A methionine on a loop of the target, a bacterial putative pre-16S rRNA nuclease, lay against the first helix of the starting design, a 94-residue minibinder. All structures and shifts in binding described here came from computation, not from measurement.

Target: MRVLGVDHGRKRIGLALSDVTGTLARPWKTVESTGTARQAADLAAAVDTLLAEPDGLDLIVLGWPRRLSGEPNEQTAEVEKLAARLQTLVPVPVVLQDERLTSREAESLLARREKDWRKRKLMLDAAAAAVILQDYLDSRPGTERAISTSRPEEGGHDGSP

Starting binder: MSEEEKRKREMREALKAFLKDARPLYEELKRKSREAAFSIVKLAFAFYAGQTSPDDPELEEMKEKYKKAKENEESMDEAFEELLSRLREELKKQ

That methionine was M123. The binder's first helix also covered the target's L109, L110 and R113, its second rested on A127 and V131, and its third reached D138. Below, residues numbered above 100 are the target's, and lower numbers are the binder's unless assigned to the target.

The first mutant, D to P at position 21 with K to R at position 63, tightened the predicted hold relative to the start. D21 had sat near the like-charged E114, whereas P21 lay against L110 and R113. R63 only grazed the target, giving up the lysine's salt bridge to D138 and hydrogen bond to target T23. Relief of repulsion may have outweighed those losses. This mutant became the current lead.

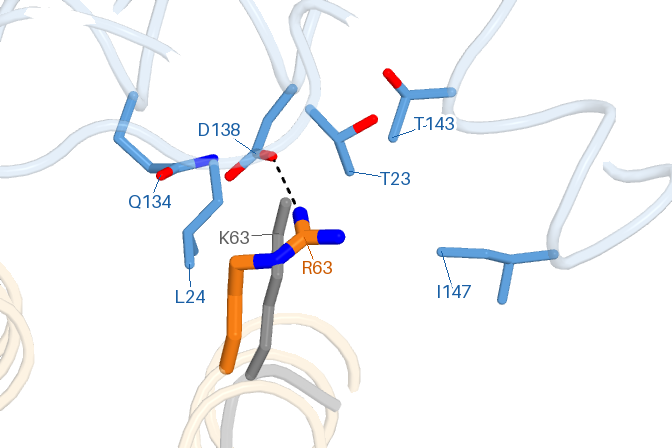
K to R at position 63 near target T23, L24, Q134 and D138, with the old side chain gray, the new one orange and target residues blue. Each close-up shows one of several predicted models, with close polar atoms joined by dashes; the description keeps to bonds found in a majority of the models.

Substituting A to S at position 14, L to V at position 25 and S to G at position 39 enhanced predicted affinity. A14 had simply touched M123, but S14 hydrogen-bonded to the backbone of L122 and M123, plausibly anchoring that loop. V25 kept L109 and L110 and added R113, while G39 let go of L101. All three edits were carried forward.

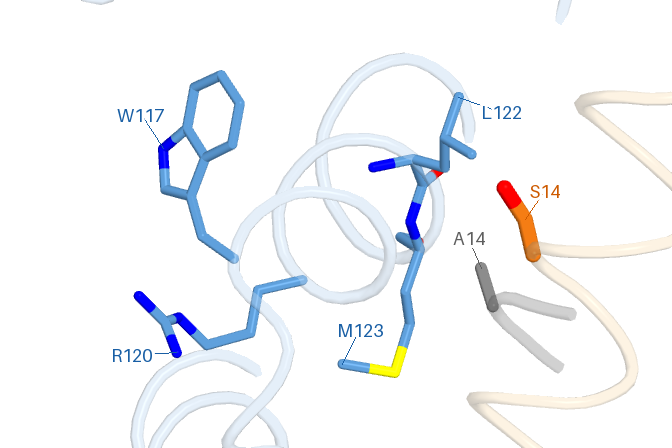
A to S at position 14, beside target R120, L122 and M123.

Against the current lead, a mutant with M to W at position 11, P to A at position 24 and A to G at position 36 lost on computed affinity. W11 added M123 to its contact with target P27, A24 settled against R113, and position 36 still only brushed E105. Elsewhere K32 left E105 and A49 left target L24, so the bulky indole may have shifted the fit.

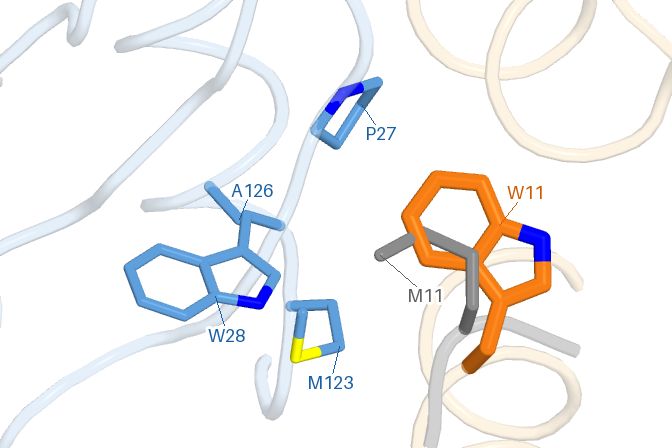
M to W at position 11, among target P27, W28 and M123.

With R to E at position 7 and Y to L at position 66, modelled affinity was lower than the current lead's. R7 had leaned on target W28 and K29 despite the lysine's like charge. E7 held neither, and L66 lost the tyrosine's faint touch on D135. Arginine's long side chain perhaps contributed more in packing than it cost in repulsion.

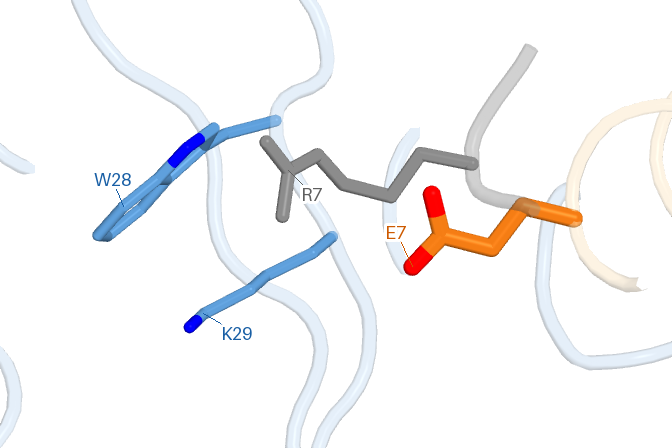
R to E at position 7, next to target W28 and K29.

I to F at position 40 and T to P at position 52 gave a binder expected to be on par with the current lead. F40 reached A106 as well as L110, but P52 lost the backbone hydrogen bond to target R26. The gain and loss may have cancelled, and neither edit was kept.

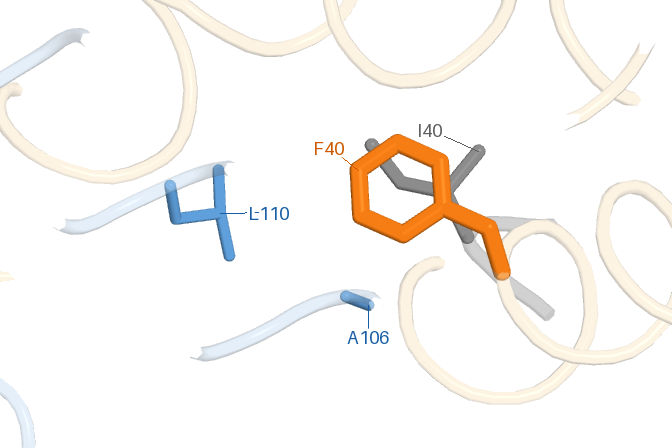
I to F at position 40, facing target A106 and L110.

When E to Y at position 10, V to S at position 25 and T to E at position 52 were combined, the predicted advantage went to the current lead. Y10 added M123, but S25 retained only L109, losing L110 and R113, and E52 no longer bonded to target R26. A small hydroxyl side chain probably made a poor cover for the target's leucines.

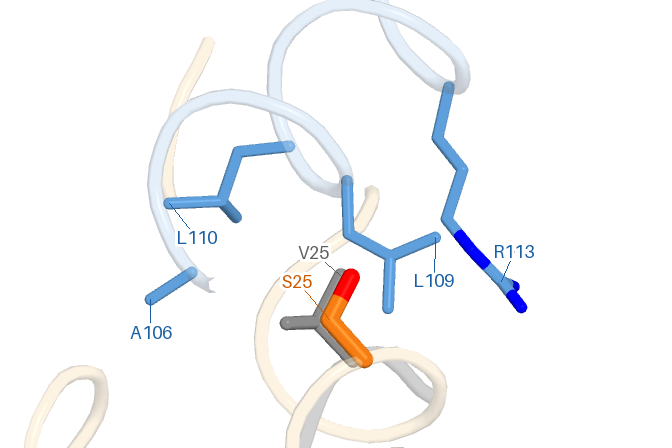
V to S at position 25, with target L109, L110 and R113.

A to I at position 17 and A to V at position 49 left the modelled grip tighter than the current lead's. A17 had scarcely reached the target, whereas I17 nestled against D116, W117 and R120, and neighbouring F18 also met W117. V49 kept its contact with target L24 and its backbone hydrogen bond to target R26, and now packed against that arginine too. The branched side chains seemingly filled space that alanine had left open. Both edits joined the current lead.

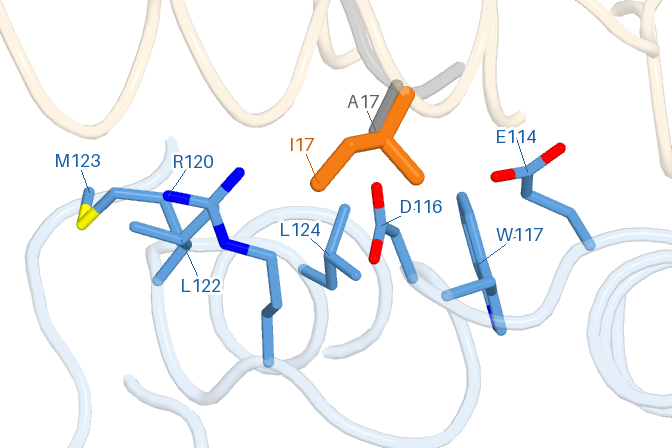
A to I at position 17, near target D116, W117 and R120.

Together, E to F at position 28, G to K at position 39 and I to L at position 40 sharply reduced predicted affinity. F28 stayed on L109 but could not replace glutamate's salt bridge to R113. K39 pressed on T102 and S103, where glycine had taken almost no room, and L40 lost A106. Either the broken charge pair or crowding could have been responsible.

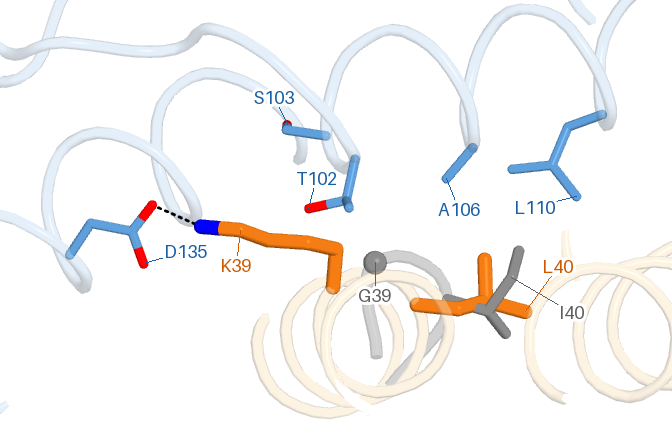
G to K at position 39 and I to L at position 40, opposite target T102, S103, A106 and L110.

Set against the current lead, E to D at position 35 with A to G at position 36 tied on computed affinity. Both positions were peripheral before and after, with D35 just skimming L101 and G36 skimming E105 and A106. The salt bridge from K32 to E105 disappeared without evident cost. The edits were not retained.

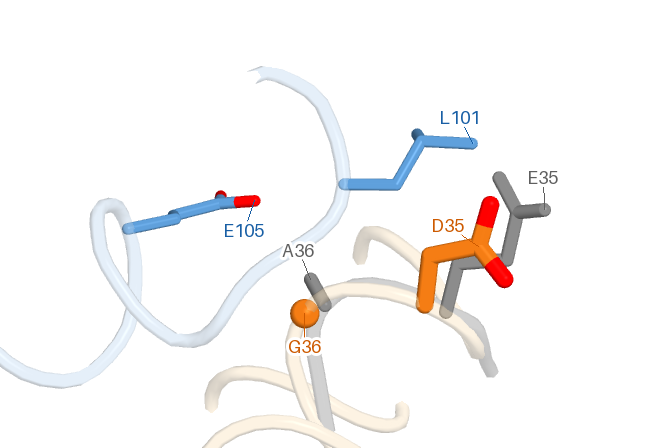
E to D at position 35 and A to G at position 36, by target L101 and E105.

For S to A at position 14 with A to L at position 36, predicted affinity fell below the current lead's. L36 gained packing against E105, but A14 lost both L124 and the hydrogen bond to the M123 backbone. This reversal supported a role for the serine hydroxyl, although the second edit prevented a clean assignment.

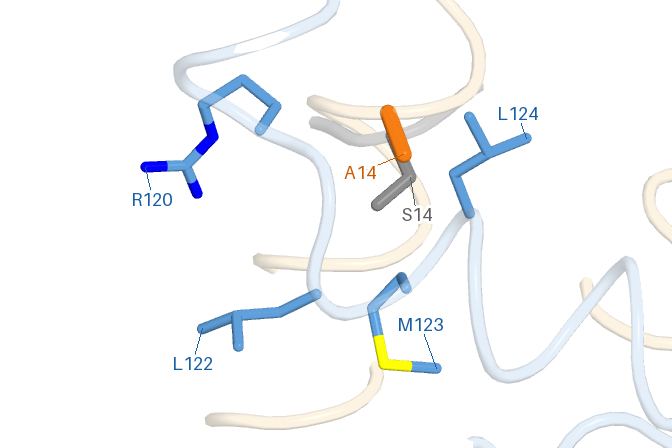
S to A at position 14, alongside target L122, M123 and L124.

V to Y at position 25, L to F at position 29 and K to W at position 42 produced what was predicted to be a far poorer binder. W42 remained on V131 but forfeited lysine's salt bridge to D135 and hydrogen bond to the L101 backbone. Y25 traded L109 for R113, and F29 lost E105. Aromatic bulk apparently did not repay the missing polar links.

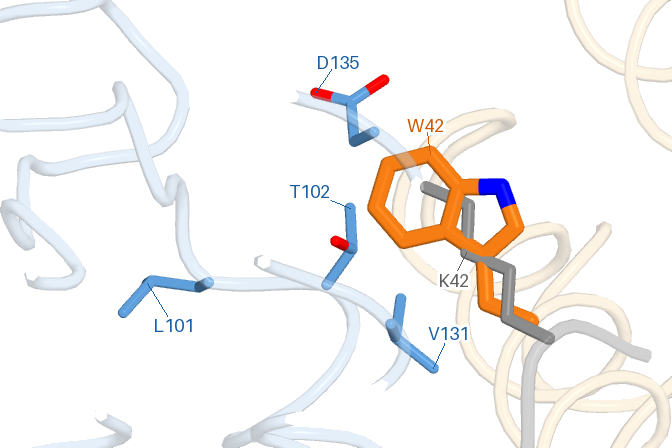
K to W at position 42, amid target L101, V131 and D135.

Between the current lead and a mutant carrying S to A at position 14, V to L at position 25 and V to L at position 49, computed binding strongly favored the lead. A14 again lost its bond to M123. L49 still touched target L24 and R26, but without the backbone hydrogen bond. Since L25 kept L109 and L110 and added R113, the lost hydrogen bonds seemed the likelier cause.

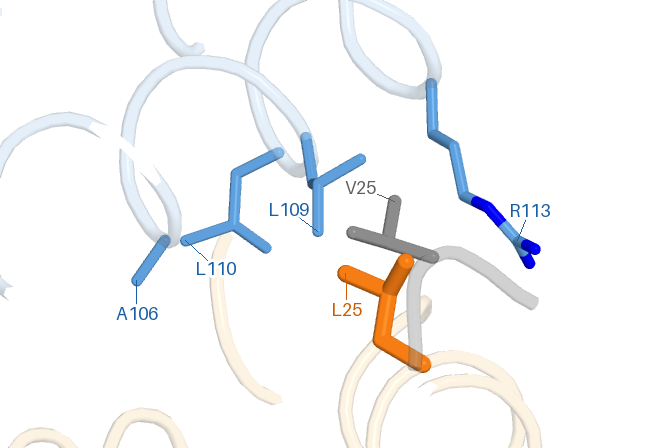
V to L at position 25, across from target L109, L110 and R113.

E to P at position 13 and L to K at position 29 loosened the predicted hold. K29 touched only E105, abandoning the nonpolar A106 and L109 that leucine had covered. E13 had made little contact, but proline can distort a helix, which might explain why nearby I17 slipped off D116 and W117.

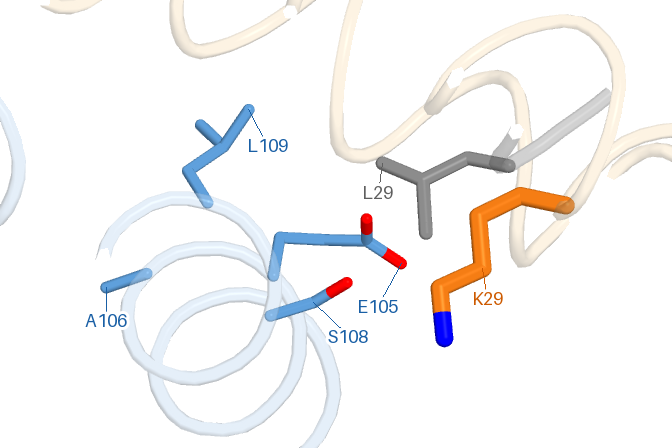
L to K at position 29, near target E105, A106 and L109.

The edits E to M at position 10, F to H at position 45 and A to Y at position 46 greatly reduced modelled affinity. M10 met L122 as glutamate had, while H45 lost phenylalanine's contacts with target L24 and Q134. Y46 spread from A127 onto A130, V131 and Q134, yet contacts along the binder's first helix were lost, suggesting that the ring wedged the partners apart.

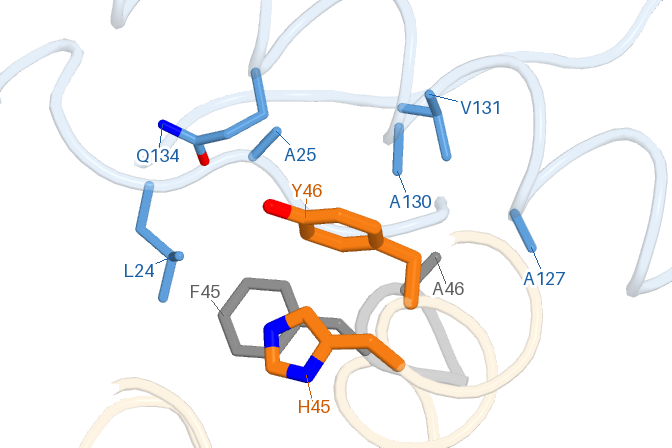
F to H at position 45 and A to Y at position 46, with target L24, A127, V131 and Q134.

Compared with the current lead, E to R at position 10, P to N at position 21 and G to A at position 39 lost heavily on predicted affinity. R10 kept L122 but brought positive charge close to target R12. N21 exchanged L110 and E114 for a hydrogen bond to R113, and A39 met S103. Repulsion may have contributed, as may the accompanying loss of the bond from S14 to M123.

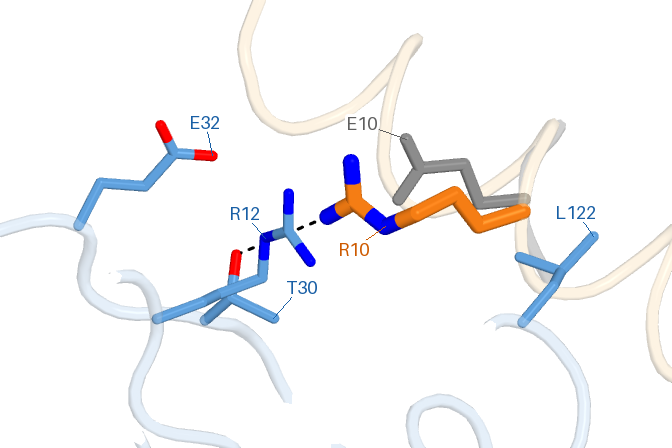
E to R at position 10, beside target R12, E32 and L122.

A mutant with R to E at position 7, P to R at position 21 and L to I at position 29 had lower computed affinity than the current lead. Position 7 moved from target W28 to target K29, and I29 lost E105. R21 formed a salt bridge to E114 and bonded to the R113 backbone, but left L110. These new polar links apparently fell short of offsetting the losses, which again included S14's hydrogen bond.

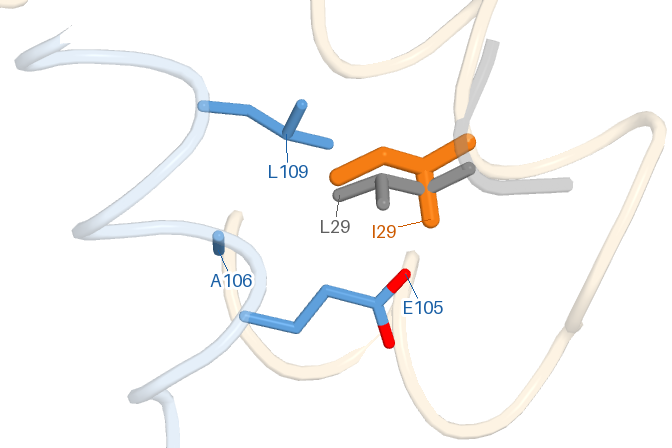
L to I at position 29, facing target E105, A106 and L109.

I to W at position 17, V to I at position 25 and V to D at position 49 yielded a design expected to bind much more weakly. W17 found L110, E114 and L124 but left D116 and W117, and F18 lost W117 too. I25 added R113. D49 gained a salt bridge to target R26 while losing target L24, perhaps a poor trade given the cost of stripping water from a carboxylate.

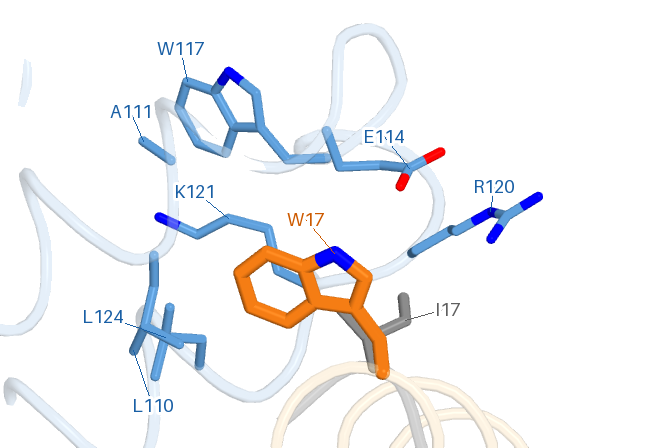
I to W at position 17, among target L110, E114, W117, R120 and L124.

The best design overall was the lead that carried S14, I17, P21, V25, G39, V49 and R63. It was predicted to bind far better than the start, with a confidently modelled interface.

Final binder: MSEEEKRKREMRESLKIFLKPARPVYEELKRKSREAAFGIVKLAFAFYVGQTSPDDPELEEMREKYKKAKENEESMDEAFEELLSRLREELKKQ

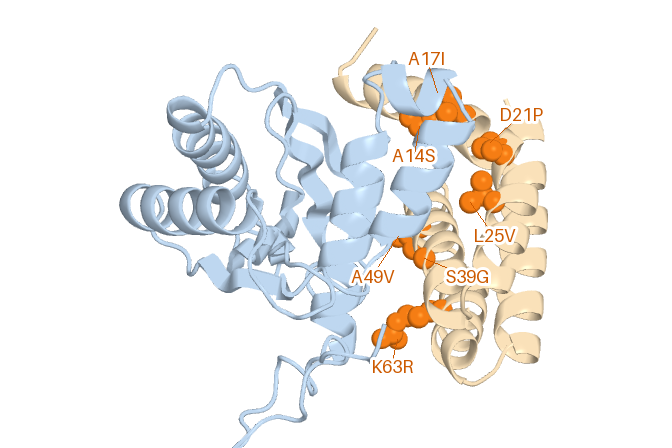
The whole final complex, with the target pale blue, the binder pale orange and side chains that differ from the start as orange spheres.

Because edits always came in groups, the preferences at single positions remained inferences. On the binder's first helix, the predictions favored serine at 14 for the M123 backbone, isoleucine at 17 and F18 against W117, and compact nonpolar residues at 21, 25 and 29 over A106, L109 and L110. They also favored keeping R7 on target W28 and E28 paired with R113. On the second helix, they favored lysine at 42 for D135, small residues at 39 and 46, and F45 and V49 against target L24, with the backbone bond from 49 to target R26 intact. They weighed against large aromatics at 11, 17, 25, 42 and 46, polar replacements at 25, 29, 45 and 49, proline at 13, and positive charge at 10 near target R12.